How does a small protein take hold of a surface where oily patches, aromatic rings and charges of both signs lie side by side? It has to cover the nonpolar groups while compensating any polar group that it pulls away from water. That is the problem posed by our target, the bacterial [ribosomal protein bS18]-alanine N-acetyltransferase.

Here is the target's sequence: MIIRKAALNDLELIYEMEKRIFNDSWTKEAIEDELKRKRHSLNLIAEVNGIIIGYFFAHLVEGEAHILNIAIDIPFQHQGRGNQFLDQILENYLQYADVYLEVKRSNFPAINLYLNFGFEEIDIRNEYYSDGEDAVIMVKKVKTHGLVSSKR

We begin with this 87-residue minibinder: GIDARPKSPDDASPYVQFGFARKLIRNEEAPVDDTIYFIRRGLSAGKNEIERLRRRGDDPEEIERLERKYRILLRYLKIFLRKRAAQ

Computed backbone of the complex, before any changes:
């Protein structure tokens, strides 16, 4: 899997994937607005064998990240691709950040995946989604450094 | 199954978004437009959460706490809009 920064030229492809994946998709304008952000953002595309298979949007401010959207396109789901995508994002881009996200409470596969990556449930937003489902707020805390820096 | 997102960018958790806004307000090196952006995100998230809690009849102390933070952000929005206009 190759991960690259998303760019404005990816807008149409991301929007088509978003519409396929979600019944309550983000608007094209919302995706465009996030793609235009230069600072305090981390927007990524996942590719496998030259095929774009997924996307990621996050805000990143002073060692804290908030995942706003992460998805794998329908033809590539249920093949471990989401696990691989998240693993590479956390390892290569977010190893020094506390990471927050919202996930549907009924999405047990996603919640279990995040638990395996070291996320913890910290809150529930009852009746948050438009279909009346609860949201679970999860966080992965960066490990506290137990050593005092040497004087160099 | 990896899908994780708020309902929309404007409905993200106020717990996180107020924190981002506060961090940028305190950062004198941050571009004014970035600070305004995150203040507006915090205001949207706060308003939506207050409305959600009111509909449910939930904890009035939590609503009052969110309203106080919302009013603080609204004052900072006015401050930073004036800063931008002076540039």
């Amino acid at each position: 899997m190759i991960i690259r920064k998303a760019a404005l030229n990816d807008l149409e492809l991301i929007y088509e994937m978003e519409k396929r994946i979600f019944n309550d998709s983000w608007t094209k304008e919302a995706i465009e607005d996030e793609l235009k952000r230069k600072r305090h953002s981390l927007n990524l595309i996942a590719e496998v064998n030259g095929i774009i298979i997924g996307y990621f949007f996050a805000h990143l401010v002073e060692g804290e990240a908030h995942i706003l959207n992460i998805a794998i396109d329908i033809p590539f789901q249920h093949q471990g691709r989401g696990n691989q995508f998240l693993d590479q994002i956390l390892e290569n881009y977010l190893q020094y950040a506390d990471v927050y996200l919202e996930v549907k409470r009924s999405n047990f596969p996603a919640i279990n995946l995040y638990l395996n990556f070291g996320f913890e449930e910290i809150d529930i937003r009852n009746e948050y989604y438009s279909d009346g489902e609860d949201a679970v707020i999860m966080v992965k805390k960066v490990k506290t450094h137990g050593l005092v820096s040497s004087k160099r | 199954g990896i899908d994780a997102r708020p309902k929309s960018p404007d409905d993200a958790s106020p717990y996180v978004q107020f924190g981002f806004a506060r961090k940028l307000i305190r950062n004198e090196e941050a571009p004014v437009d970035d600070t305004i952006y995150f203040i507006r995100r915090g205001l949207s998230a706060g308003k939506n959460e207050i409305e959600r809690l009111r509909r449910r009849g939930d904890d009035p102390e939590e609503i009052e706490r969110l309203e106080r933070k919302y009013r603080i952000l609204l004052r900072y929005l006015k401050i930073f809009l004036r800063k931008r206009a002076a540039q």

All the structures and binding effects we discuss are computed, and none is measured. The binder meets the target mainly through an extended N-terminal loop and its first two helices. Each trial makes one substitution in the binder and compares it with the best design so far, which we call the reference.

## Trial 1: p.Pro31Tyr

We start with p.Pro31Tyr, which leaves predicted affinity about where it was. The proline sits in the loop between the binder's first two helices, resting against target Arg39. Tyrosine rests against the same arginine, while a few contacts come and go elsewhere. A large, neutral ring seems to add nothing here, so we keep the starting design.

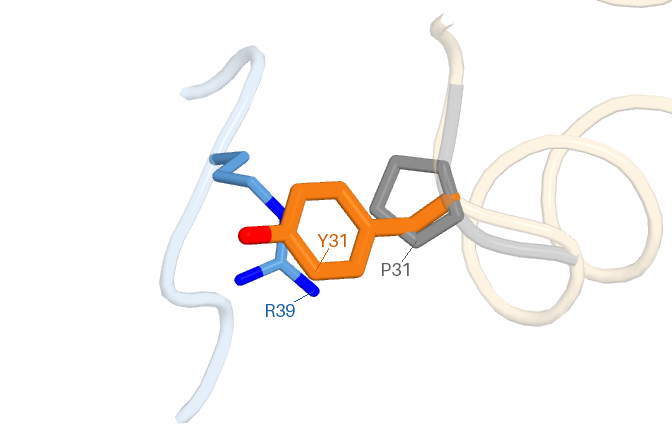
Binder p.Pro31Tyr beside target Arg39, with the old side chain gray, the new one orange and the target residue blue. Throughout, dashed lines are the polar contacts of just the one model drawn; the text follows the consensus of the predictions, so the two can differ.

## Trial 2: p.Ile2Ala

Near the binder's N terminus, p.Ile2Ala gives a predicted loss. Isoleucine nestles against target Ile70, Ala71 and Gly82, and its backbone hydrogen-bonds to target Tyr114. Alanine only grazes Ile70 and Ala71, and the hydrogen bond disappears. A methyl group is probably too small to cover this nonpolar patch and hold the backbone in place. Isoleucine stays.

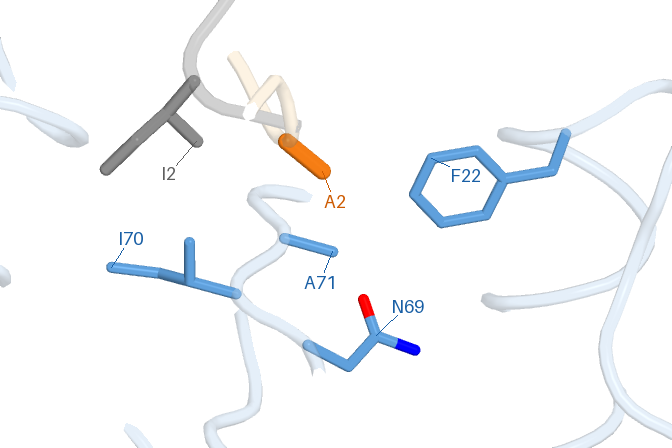
Binder p.Ile2Ala near target Phe22, Asn69, Ile70 and Ala71, with the old binder overlaid on the new pose.

## Trial 3: p.Tyr37Gln

In the second helix, p.Tyr37Gln scores below the reference. The binder's tyrosine hydrogen-bonds to target Glu34 and lies against target Arg37 and His59. Glutamine touches and hydrogen-bonds to that arginine, but gives up Glu34 and His59. A flexible amide apparently cannot replace both a broad ring and its hydroxyl, and we retain tyrosine.

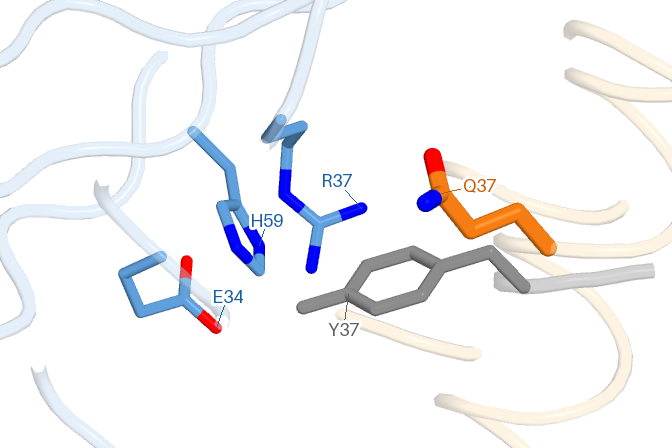
Binder p.Tyr37Gln with target Glu34, Arg37 and His59.

## Trial 4: p.Arg5Lys

With p.Arg5Lys, in the N-terminal loop, predicted affinity rises. Arginine lies among target Phe22, Trp26 and Asn69 and hydrogen-bonds to the backbone of target Asp24, while its own backbone bonds to target Glu102 and Tyr129. Lysine preserves all of this and adds a salt bridge to target Glu18. Since the charge is unchanged, the likely difference is shape: a compact ammonium group may fit where a wide guanidinium does not. We carry Lys5 forward.

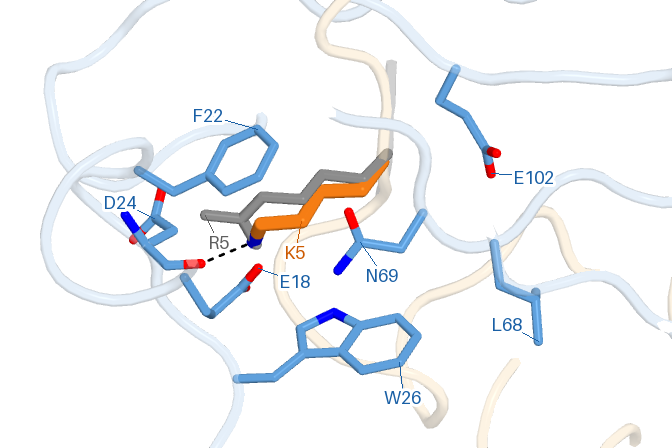
Binder p.Arg5Lys among target residues including Glu18, Phe22, Asp24 and Trp26.

## Trial 5: p.Pro31Glu

Back between the helices, p.Pro31Glu brings a predicted gain. In the current reference, proline only brushes target Arg39, whereas glutamate settles against it. No salt bridge appears, and binder Asp34 loses its hydrogen bond to target His40, so the contacts explain little. General attraction between an acid and the nearby arginine is a plausible reason. Glu31 joins the reference.

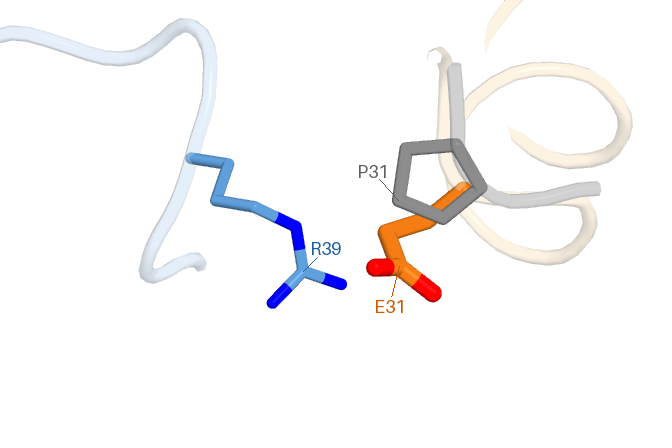
Binder p.Pro31Glu next to target Arg39.

## Trial 6: p.Asp34Ala

The predicted effect of p.Asp34Ala, in the second helix, is negative. Aspartate forms salt bridges with target Arg37 and Arg39 and sits against target His40. Alanine retains only a faint touch on the histidine. Binder Glu31 now pairs with Arg39, but that seems insufficient to replace a carboxylate serving both arginines. We keep the aspartate.

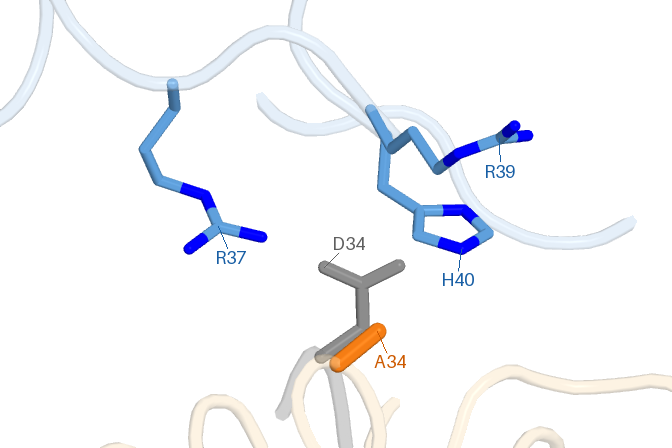
Binder p.Asp34Ala with target Arg37, Arg39 and His40.

## Trial 7: p.Thr35Val

One residue along, p.Thr35Val scores about level with the reference. This exchanges a hydroxyl for a methyl while preserving the branched shape. Neither side chain makes lasting contact with the target, which probably explains the indifference. Threonine remains.

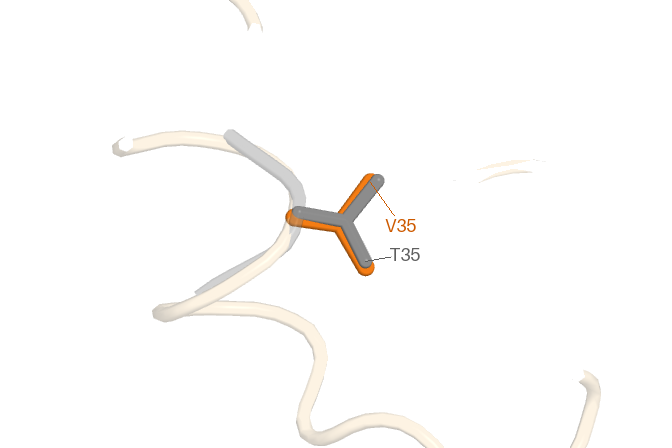
Binder p.Thr35Val, with no target residue near enough to draw.

## Trial 8: p.Glu49Trp

Farther down the second helix, p.Glu49Trp produces a large predicted loss. Glutamate makes a salt bridge with target Arg125. Tryptophan leans on that arginine and on target Tyr128, but offers no countercharge. Contacts also shift around binder Ile2 and Asp3, so the bulky ring may disturb the wider fit as well as removing an ion pair. Glutamate stays.

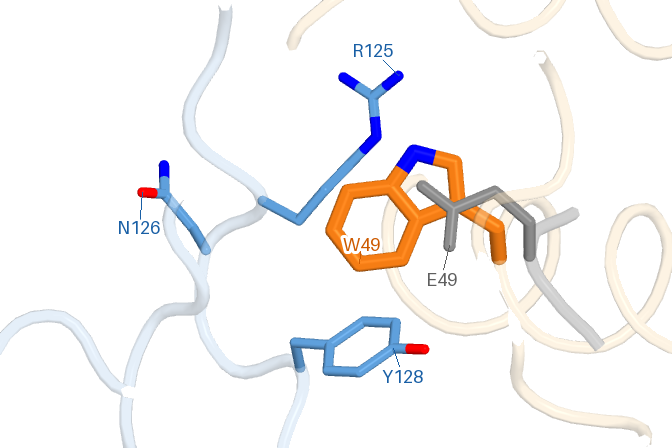
Binder p.Glu49Trp beside target Arg125, Asn126 and Tyr128.

## Trial 9: p.Leu24His

With p.Leu24His, in the first helix, the design is predicted to bind far worse. Leucine fits against target His40 and Val61. The histidine variant cannot be placed reliably on the target, so we have no new contacts to interpret. A flat, polar ring may be a poor match for this aliphatic contact, but that is conjecture. We retain leucine.

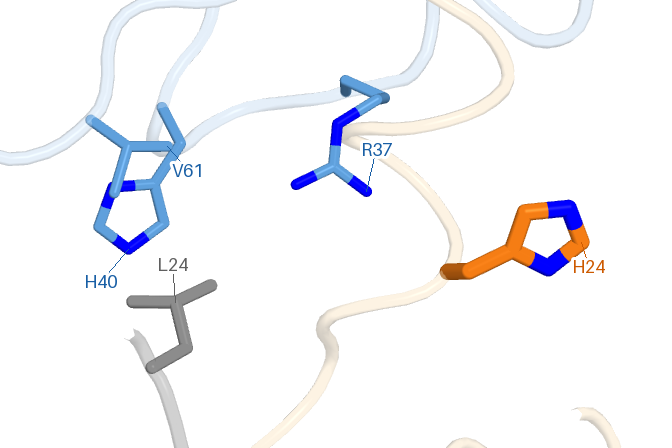
Binder p.Leu24His, overlaid on the earlier design's pose, near target Arg37, His40 and Val61.

## Trial 10: p.Glu31Asp

Shortening the loop's acid through p.Glu31Asp has an essentially neutral predicted effect. Both residues lie against target Arg39, and aspartate adds a salt bridge to it. Considering also proline and tyrosine, we can infer that negative charge matters more here than a particular pairing geometry. The reference keeps Glu31.

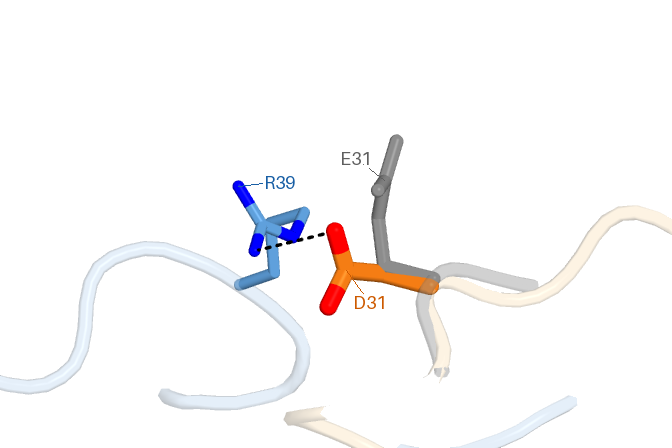
Binder p.Glu31Asp alongside target Arg39.

## Trial 11: p.Tyr37Asp

Predicted affinity falls with p.Tyr37Asp. The new aspartate forms a salt bridge with target Arg37, but tyrosine's contacts with target Glu34 and His59 vanish. Meanwhile, binder Asp34 loses its own bridge to that arginine, so the ion pair has merely changed hands. As with glutamine, the aromatic side chain seems hard to replace, and it stays.

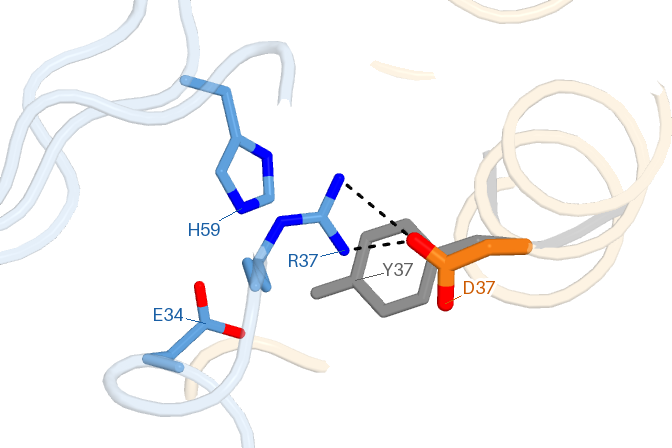
Binder p.Tyr37Asp near target Glu34, Arg37 and His59.

## Trial 12: p.Ala12Thr

In the N-terminal loop, p.Ala12Thr scores below the reference. Alanine lightly touches target His66, Leu68, Glu102 and Arg125. Threonine makes firmer contact with His66, but binder Asp3 loses its hold on target Ile21 and Ile72, and binder Ala4 leaves target Val103. Perhaps the extra bulk nudges the loop out of position. We keep alanine.

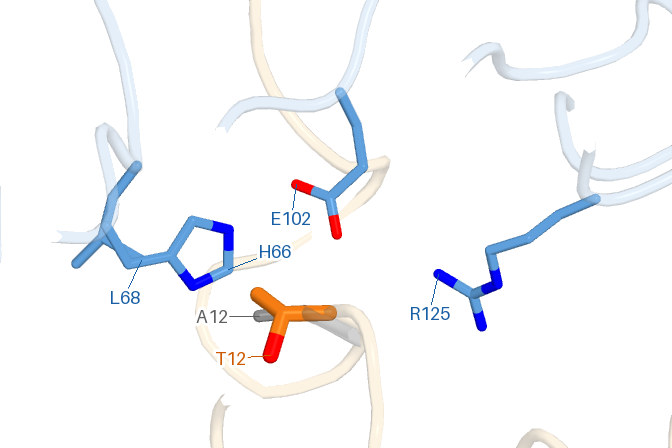
Binder p.Ala12Thr among target His66, Leu68, Glu102 and Arg125.

## Trial 13: p.Ser13Tyr

Next door, the predicted effect of p.Ser13Tyr is positive. Serine contributes only a hydrogen bond from its backbone to target Glu102. Tyrosine keeps that bond, lays its ring against target Asp123, Arg125 and Ile137, and hydrogen-bonds to Asp123. This mixed patch seems well suited to a nonpolar ring with a polar tip. Tyr13 enters the reference.

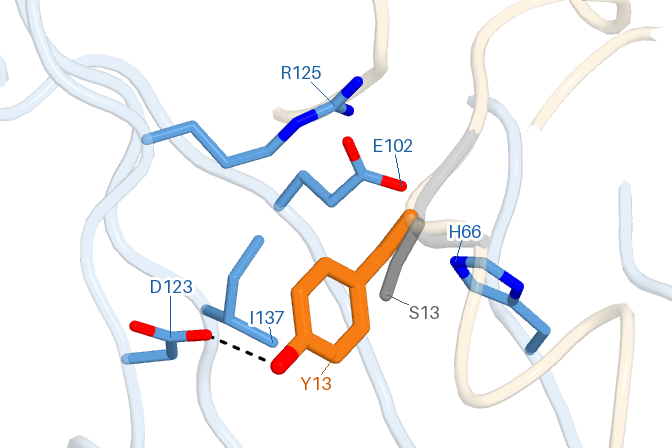
Binder p.Ser13Tyr with target His66, Glu102, Asp123, Arg125 and Ile137.

## Trial 14: p.Arg41Glu

Reversing a charge in the second helix, p.Arg41Glu leaves predicted affinity roughly unchanged. Arginine's salt bridge to target Glu34 is lost, and glutamate scarcely reaches target His59. Among other shifts, binder Asp11 pairs with target Arg125, and binder Tyr37 gains contacts with target Arg37 and His59. These may offset the losses, although the contacts cannot settle that. Arginine remains.

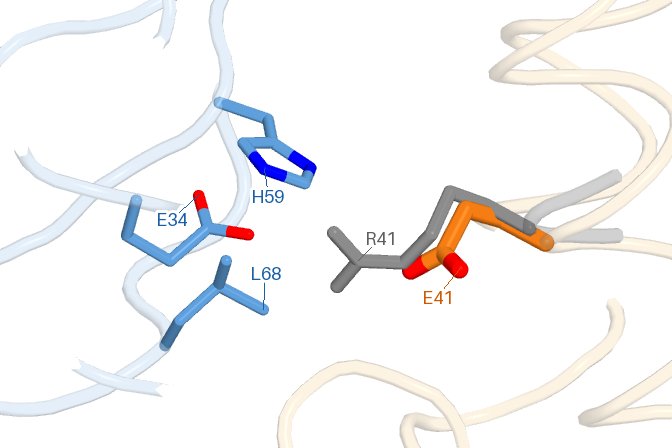
Binder p.Arg41Glu near target Glu34, His59 and Leu68.

## Trial 15: p.Ala12Asn

The design carrying p.Ala12Asn is predicted to bind worse. Where alanine only skims the surface, asparagine presses against target His66 and hydrogen-bonds to target Glu102. Yet binder Ile2, Ala4 and Lys5 lose packing with target Ile72, Val103 and Glu18, respectively. As with threonine, a larger residue appears to gain local contact at the expense of the loop's fit. Alanine stays.

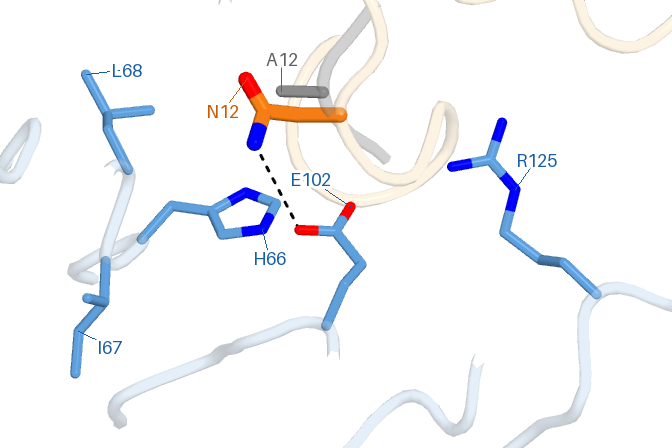
Binder p.Ala12Asn among target residues including His66, Leu68 and Glu102.

## Trial 16: p.Pro6Val

Within the same loop, p.Pro6Val gives no clear predicted gain or loss. Proline contacts target Leu68 and Glu102, with a backbone hydrogen bond to target Trp26. Valine keeps these, packs against Trp26, and adds a backbone bond to Leu68, presumably through the amide hydrogen that proline lacks. However, binder Lys5 loses packing with target Glu18 and Trp26, which may cancel the benefit. We keep proline.

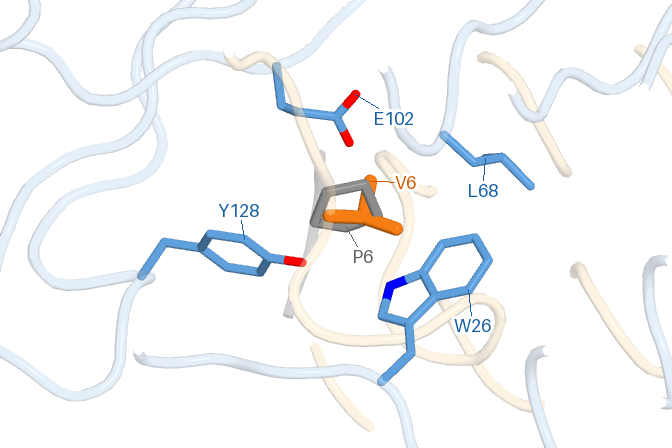
Binder p.Pro6Val with target Trp26, Leu68, Glu102 and Tyr128.

## What this target asks of a binder

The best design combines p.Arg5Lys, p.Ser13Tyr and p.Pro31Glu. It is predicted to bind far better than the starting design, with a confidently modelled interface.

Its sequence is: GIDAKPKSPDDAYPYVQFGFARKLIRNEEAEVDDTIYFIRRGLSAGKNEIERLRRRGDDPEEIERLERKYRILLRYLKIFLRKRAAQ

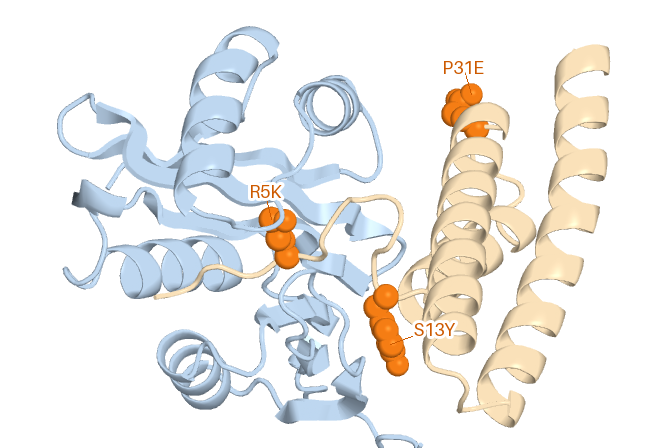
The whole final complex, with the target pale blue, the binder pale orange and the side chains that differ from the start as orange spheres.

So what do the predictions favor? Along the binder's N-terminal loop, they favor a substantial hydrophobic residue at position 2, lysine at 5 reaching target Glu18, a small residue at 12, and tyrosine at 13 covering the patch around target Asp123 and Ile137.

In and between the helices, they favor leucine at 24, tyrosine at 37, and acids facing the target's arginines: either glutamate or aspartate at 31, aspartate at 34 and glutamate at 49. Binder Phe20 and Phe38 also cover target His59 and Val61, although no trial tests them. Binder positions 6, 35 and 41 tolerate the substitutions tried.

The predictions argue against trimming the binder's Ile2, enlarging Ala12, putting histidine at 24, removing the ring at 37, or giving up the acids at 34 and 49. On this surface, a new contact seems most useful when the existing ones survive alongside it.